Target, a putative bacterial pterin-4-alpha-carbinolamine dehydratase: MAKLTDEELEVFLTNTEGWASQGDAIVKDFPFPGFRAAIAFVNRVADRAEEARHHPDIEIRYNHVRISLSTHDAGGVTEKDVAGAAGIDEAADSEAGAAGPDGG

Starting binder, an antibody Fv: VH: QVQLVQSGAEVKKPGSSVKVSCKASGGTLSNLRFHWVRQAPGQGLEWMGGIDPESGTTDYNQRFKGRVTITADESTSTAYMELSSLRSEDTAVYYCAREQYGGWGLYYIKYWGQGTLVTVSS VL: DIVMTQTPLSLSVTPGQPASISCRSSQSFPSRKVYGNRHWYLQKPGQSPQLLIYFIFLRASGVPDRFSGSGSGTDFTLKISRVEAEDVGVYYCMQNVDSPVTFGQGTKLEIK

Co-folded model of the target and the binder:
Amino acid sequence: MAKLTDEELEVFLTNTEGWASQGDAIVKDFPFPGFRAAIAFVNRVADRAEEARHHPDIEIRYNHVRISLSTHDAGGVTEKDVAGAAGIDEAADSEAGAAGPDGG
Amino acid sequence: QVQLVQSGAEVKKPGSSVKVSCKASGGTLSNLRFHWVRQAPGQGLEWMGGIDPESGTTDYNQRFKGRVTITADESTSTAYMELSSLRSEDTAVYYCAREQYGGWGLYYIKYWGQGTLVTVSS
Amino acid sequence: DIVMTQTPLSLSVTPGQPASISCRSSQSFPSRKVYGNRHWYLQKPGQSPQLLIYFIFLRASGVPDRFSGSGSGTDFTLKISRVEAEDVGVYYCMQNVDSPVTFGQGTKLEIK
Repeated sequence: MAKLTDEELEVFLTNTEGWASQGDAIVKDFPFPGFRAAIAFVNRVADRAEEARHHPDIEIRYNHVRISLSTHDAGGVTEKDVAGAAGIDEAADSEAGAAGPDGG
Repeated sequence: QVQLVQSGAEVKKPGSSVKVSCKASGGTLSNLRFHWVRQAPGQGLEWMGGIDPESGTTDYNQRFKGRVTITADESTSTAYMELSSLRSEDTAVYYCAREQYGGWGLYYIKYWGQGTLVTVSS
Repeated sequence: DIVMTQTPLSLSVTPGQPASISCRSSQSFPSRKVYGNRHWYLQKPGQSPQLLIYFIFLRASGVPDRFSGSGSGTDFTLKISRVEAEDVGVYYCMQNVDSPVTFGQGTKLEIK
């Protein structure tokens, strides 16, 4: 699995909202109305990640969840991480009342 | 590598039916949909419908509803498309196609059969 | 149905020159659905369609890096930085956000 080129990564970032490059990863923050909503989102992400056999780093701070995606074997962002970003955005959208990302 | 091999060309009379087969080989084939897409001479691509071979669930373009039946036999990795009440405007190349899983619930059509010419004439 | 409108419908290009093909969908999609459900196909003369670009910008295996995709909202674009003789054929954009799956009308690329 090859890393995205710098051009491909830039196109991805331009075509999404809230995802940003950070080191060898793409990251996005997801706010929620409360802790239970954040955990429900994390569980939906976990289900999708298990099916995809590709797992993000997940940081939970009360009602905020930060998702970080990278492909360790490639040393950076690959198509798996792009698909992951799309799937995680969809998981966030499926919850009624979920707040959008900053700058949304 | 997934390969799709379709049944051979057919010449049919108006009012009859045609059934085209598409056998898939290589790769993991369960729960990835087969799609049928046709192309009339000199025209673009037109999606007819698809089937999830594992569940048997079908999705049809309303334009063909009532005339097209898509089926699959998971044990032989084969999909079928039957088009009934044929008319001259059904003369086309009929393609089967197969999805690739892109991860995270995303799919895209990646593999195409060689096409089957169906000619409807008196 | 979501209508995919390609422009231009025909291109005649001198080898080595760039080419650009636009595709517009009849509906807006949430941004998260735009890049995951939009694709480009090439049908070379006498051949079946082949996947060229998936998820708006990702190149299929074996596709040269002179092909690139981009887009946002309802508009997305395929670019060829330097057209070569083997690029001749008909290019189709496609969406699989909603059923039915729909293709653009096609853009015929010829060498001048």

The site is mostly helical. In the starting model, H:W104 of CDR-H3 sits between target residues R48 to H54 and A83 to I88, while the light chain lies along the stretch from E79 to D93 and reaches N-terminal residues such as E8, V11 and F12. Binder residues carry the prefix H: (heavy) or L: (light) and are numbered sequentially along each chain, not by an antibody scheme; target residues have no prefix.

All structures and binding changes here are computed, not measured in the lab. Each variant makes one swap in the baseline, the best design up to that point.

## Variant 1: H:W104V

Valine replaces H:W104, which contacts R48, A49, A52, H54, A83, G84, G87 and I88. Against the target, H:W104V makes for a far worse predicted binder, and the baseline stays. The variant cannot be placed reliably, so its contacts are unknown. Alanines and glycines leave room for a large ring, and valine is probably too small to fill it.

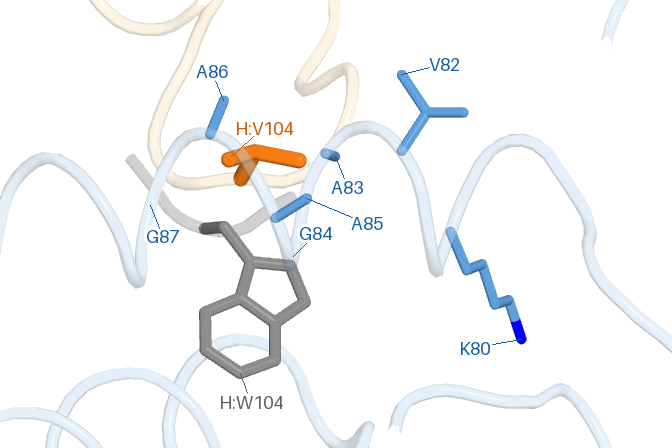
H:W104V laid onto the earlier pose beside K80 and V82 to G87, with the old side chain gray, the new one orange and target residues blue, as in all close-ups. Dashes in these pictures mark polar contacts in a single prediction; the text follows the consensus of the predictions, so the two can differ.

## Variant 2: H:G102A

This swap adds a methyl group to H:G102 in CDR-H3, which only grazes A83. H:G102A is predicted to favor binding to the target and enters the baseline. The alanine makes light contact with E79, K80 and A83. It may add a little buried surface or restrain the loop, since alanine allows fewer backbone conformations than glycine.

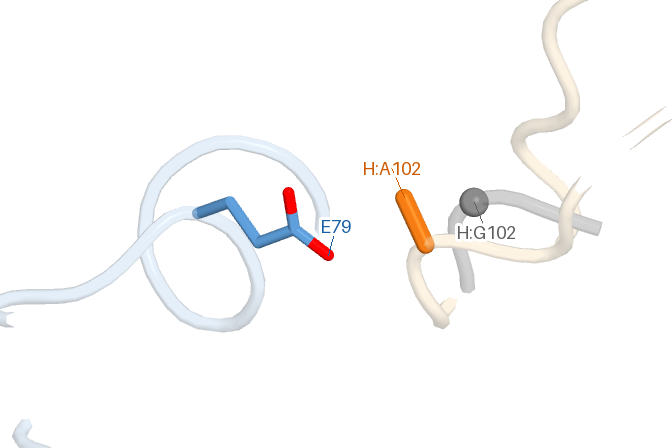
H:G102A shown with target residue E79.

## Variant 3: L:R32S

Serine replaces L:R32 in CDR-L1, which has only marginal contact with D89 in the baseline. It would seem that L:R32S leaves predicted affinity about where it was, and the swap is not kept. The serine rests against D89 and E90 and hydrogen-bonds to D93, while H:W104 gains contact with G87. A positive charge appears dispensable here, despite the acidic neighbors.

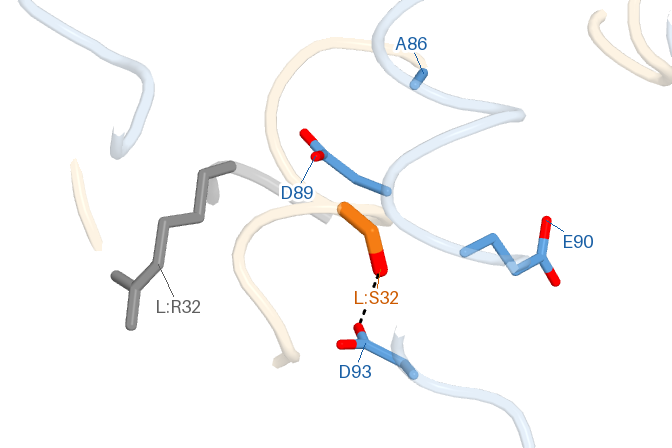
L:R32S near A86, D89, E90 and D93, with the old binder laid onto the new pose.

## Variant 4: H:L106Y

H:L106 in CDR-H3, which lies against A83, becomes tyrosine. Computed against the baseline, H:L106Y is positive for binding and is carried forward with H:G102A. The tyrosine covers A83, A86 and G87 and hydrogen-bonds to E90 and the A86 backbone. H:W104 also gains a backbone hydrogen bond to R48. The flat ring probably suits this surface of small residues, and its hydroxyl offers polar bonding that leucine cannot.

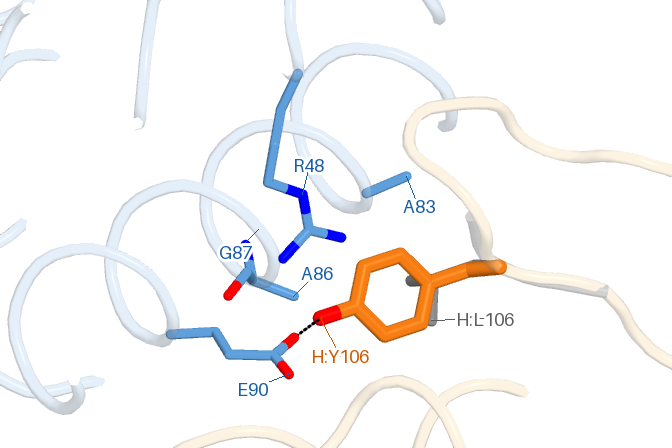
H:L106Y shown with R48, A83, A86, G87 and E90.

## Variant 5: H:W104I

Isoleucine replaces H:W104, which now nestles among R48, A49, A52, H54, P56, A83, G84 and I88, with hydrogen bonds to R48 and H54. The H:W104I variant's predicted affinity sinks far below the baseline, so tryptophan stays. No dependable binding geometry emerges. As with valine, hydrophobic character alone seems a poor substitute for the broad indole ring.

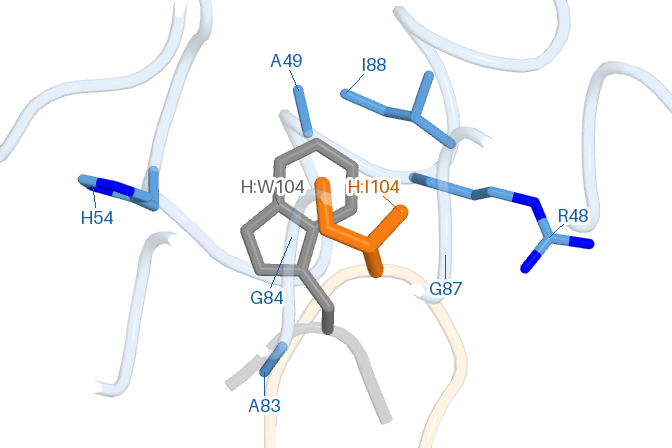
H:W104I among R48, A49, H54, A83, G84, G87 and I88.

## Variant 6: H:W104Q

The same tryptophan, wedged between the R48 and A83 helices, becomes glutamine. Against the target, H:W104Q makes for a far worse binder in the model and is dropped. Glutamine touches R48, A83, G84 and G87 and hydrogen-bonds to R48 and, through its backbone, E51. It misses A49, A52, H54, P56 and I88, and H:Y106 and L:F55 lose contacts too. New polar bonds, including one from H:Y101 to E51, apparently cannot repay the lost packing.

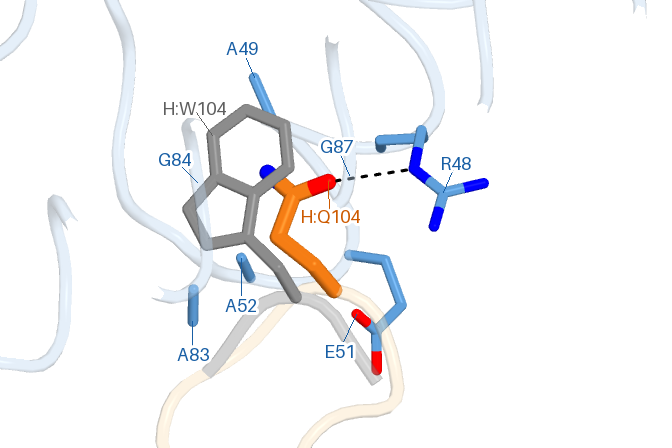
H:W104Q among R48, A49, E51, A52, A83, G84 and G87.

## Variant 7: L:Y35K

Lysine replaces L:Y35 in CDR-L1, which contacts T16, V82 and A86 and hydrogen-bonds to D89 and the backbone of A85 and A86. L:Y35K is predicted to disfavor binding, and the baseline stands. The lysine merely brushes E90. Elsewhere, H:W104 loses its bond to R48, and H:Y106 its A86 bond and G87 contact. A flexible, charged chain is probably ill suited to the largely nonpolar patch under the ring.

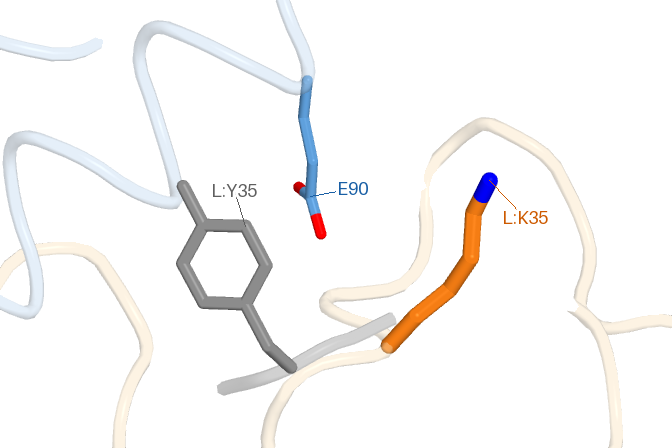
L:Y35K near E90, with the old binder laid onto the new pose.

## Variant 8: L:F55G

This swap removes the side chain of L:F55 in CDR-L2, which rests on A83. It would seem that L:F55G leaves predicted affinity far lower, so phenylalanine is retained. The modelled complex is too uncertain for its contacts to be read. The A83 contact alone hardly explains so large an effect; the ring may also support neighboring loops, or glycine may loosen CDR-L2.

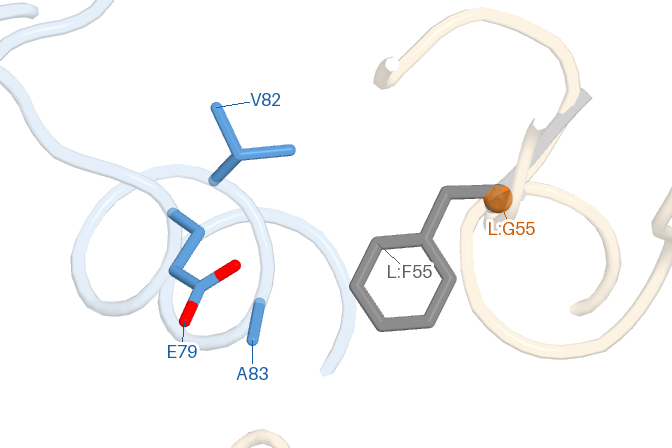
L:F55G shown with E79, V82 and A83.

## Variant 9: L:R32Y

Tyrosine replaces L:R32, which now contacts E90 and D93 and bonds to D93 through its backbone. Computed against the baseline, L:R32Y is essentially flat for binding and is not adopted. The tyrosine meets A86, D89, E90 and D93 and hydrogen-bonds to D93, and other binder residues gain contacts with E8 and E51. H:W104 and H:Y106 suffer the same losses as with L:Y35K. Gains and losses may cancel, or this position may simply matter little.

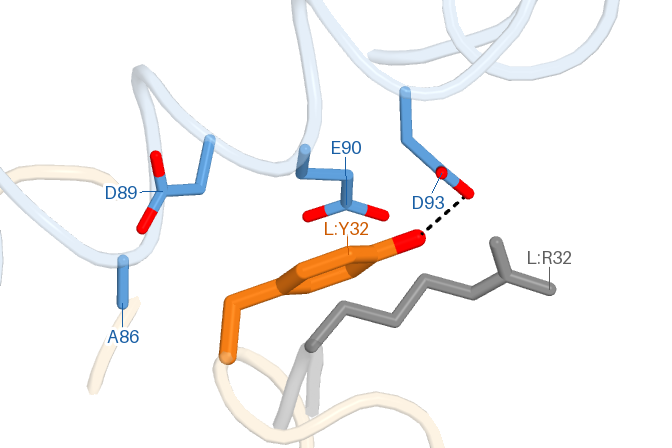
L:R32Y near A86, D89, E90 and D93, with the old binder laid onto the new pose.

## Variant 10: L:Y35R

L:Y35, seated against T16, V82 and A86, becomes arginine. The L:Y35R variant's affinity is expected to sink far below the baseline, and tyrosine stays. Arginine instead contacts E90 and forms a salt bridge with D93. The H:Y106 bond to A86, the L:F55 contact with A83 and the L:G71 bond to N15 disappear. Like lysine, it seems to favor the acidic residues at the expense of a more valuable patch.

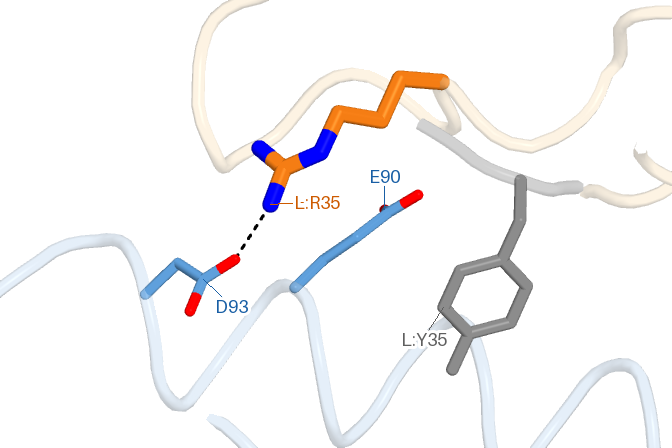
L:Y35R near E90 and D93, with the old binder laid onto the new pose.

## Variant 11: H:W104N

Asparagine replaces H:W104 in its pocket, where the tryptophan bonds to R48 and H54. Against the target, H:W104N makes for a far worse predicted binder and is discarded. The binder shifts position, leaving asparagine against G87 with a backbone hydrogen bond to E51. L:R32 gains a salt bridge with D93, but H:Y106 and L:Y35 lose their bonds to A86. This suggests that the tryptophan helps position the wider interface.

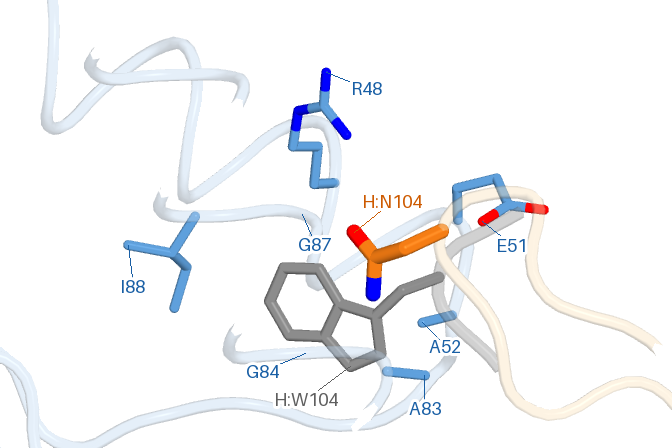
H:W104N among R48, E51, A52, A83, G84, G87 and I88.

## Variant 12: L:V34S

Serine replaces L:V34, a CDR-L1 residue with no persistent target contact. L:V34S is predicted to favor binding and joins H:G102A/H:L106Y in the baseline. Serine makes no lasting contact either, but its neighbor L:Y35 gains a hydrogen bond to the V82 backbone. The benefit is probably indirect, with a small polar residue letting the loop seat that tyrosine better.

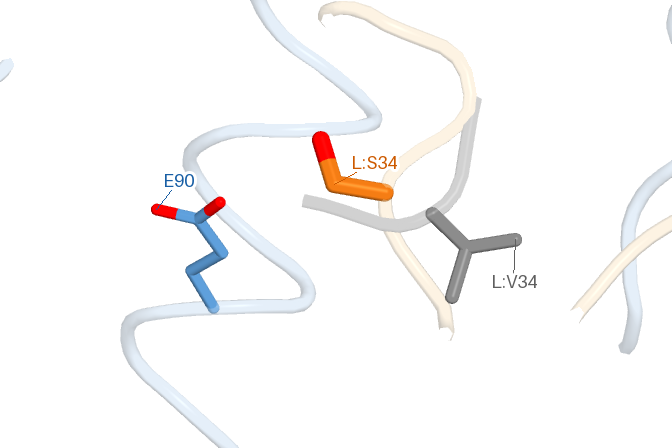
L:V34S shown with target residue E90.

## Variant 13: H:G103V

H:G103, just before the CDR-H3 tryptophan and in faint contact with A83, becomes valine. It would seem that H:G103V leaves modelled affinity far lower, and glycine is kept. Valine contacts A52 and K80, and the light chain gains contacts with L4, F12 and E79. However, H:A102 and H:Y108 no longer lie against E79, and L:Y35 loses its V82 bond. The branched side chain may distort a closely fitted loop.

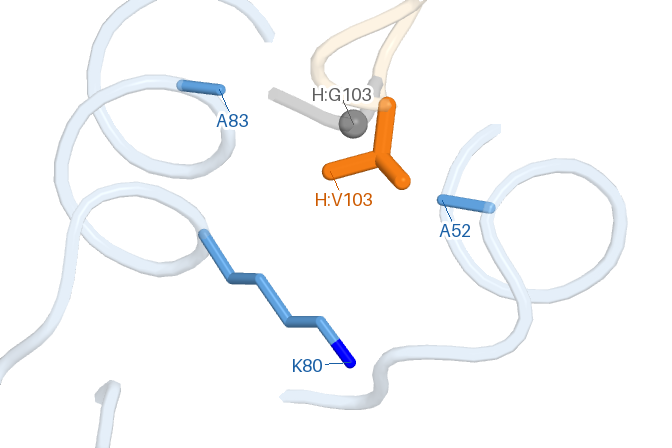
H:G103V shown with A52, K80 and A83.

## Variant 14: H:G103Q

The same glycine, skimming A83, becomes glutamine. Computed against the baseline, H:G103Q is strongly negative for binding and is not kept. Glutamine reaches A52, H54 and K80 and hydrogen-bonds to the A52 backbone, and H:W104 gains G87, but the L:Y35 bond to V82 again disappears. The contacts alone do not explain so large a drop. Together with valine, the result suggests that the loop needs glycine's small size or backbone freedom.

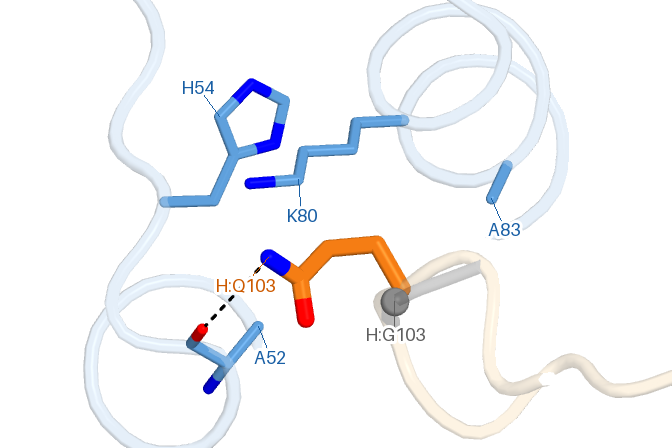
H:G103Q shown with A52, H54, K80 and A83.

## Variant 15: L:S34K

Lysine replaces L:S34, which has no stable contact with the target. The L:S34K variant's predicted affinity falls below the baseline, so serine remains. Lysine only grazes E90, without a salt bridge, and H:W104 loses its backbone bond to R48. Since serine outperforms both valine and lysine, small size may matter more here than complementary charge.

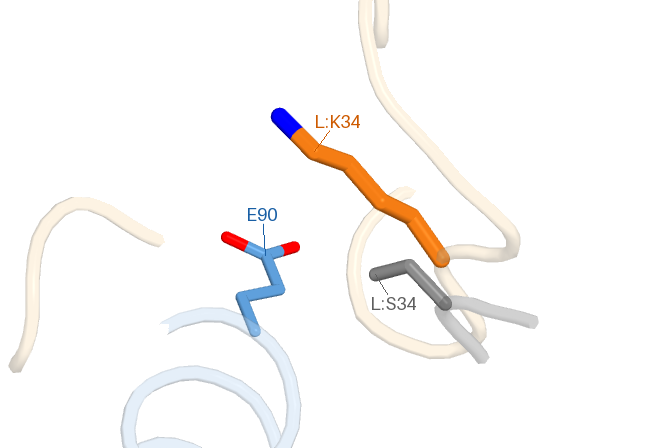
L:S34K shown with target residue E90.

## Variant 16: H:Y106L

This swap restores the starting leucine at H:Y106, which covers A83, A86 and G87 and hydrogen-bonds to E90 and the backbone of A86 and G87. Against the target, H:Y106L makes for a far worse predicted binder, and tyrosine stays. Leucine retains only A83. Despite some gains elsewhere, H:W104 loses its bonds to R48 and H54, and H:A102 its contact with E79. The tyrosine thus appears to steady the rest of CDR-H3 as well as making its own contacts.

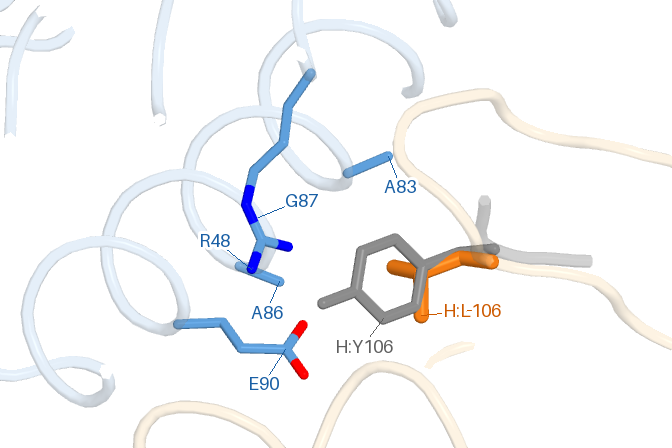
H:Y106L shown with R48, A83, A86, G87 and E90.

## Final design and target preferences

The best design carries H:G102A/H:L106Y/L:V34S. It is predicted to bind far better than the starting Fv, and its interface is modelled with confidence.

Final sequence: VH: QVQLVQSGAEVKKPGSSVKVSCKASGGTLSNLRFHWVRQAPGQGLEWMGGIDPESGTTDYNQRFKGRVTITADESTSTAYMELSSLRSEDTAVYYCAREQYAGWGYYYIKYWGQGTLVTVSS VL: DIVMTQTPLSLSVTPGQPASISCRSSQSFPSRKSYGNRHWYLQKPGQSPQLLIYFIFLRASGVPDRFSGSGSGTDFTLKISRVEAEDVGVYYCMQNVDSPVTFGQGTKLEIK

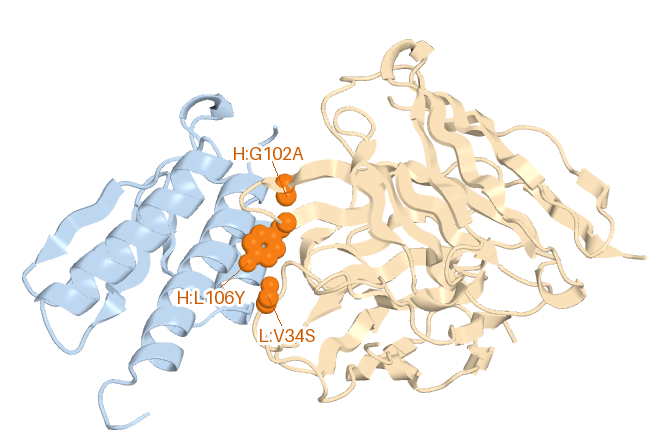
The whole final complex, with the target pale blue, the binder pale orange and the side chains that differ from the start as orange spheres.

The predictions favor aromatic side chains laid against this target's alanine- and glycine-rich helical surface. Tryptophan at H:104 fills the pocket between the R48 and A83 helices and bonds to H54. Tyrosines at H:106 and L:35 combine ring packing with hydrogen bonds to the target backbone around A86, and phenylalanine at L:55 covers A83. Around this core, L:F57 contacts V11, F12, N15 and V82, H:Y108 and L:Y54 bond to E79, and L:R59 pairs with E7, although no variant tests these positions.

Beside the aromatics, the predictions favor small residues: alanine at H:102, glycine at H:103 and serine at L:34. Position L:32 accepts arginine, serine or tyrosine about equally. The swaps to avoid are those that trade a core ring for an aliphatic, amide or glycine residue, add bulk at H:103, or place a positive charge at L:34 or L:35, even when they bring new contacts.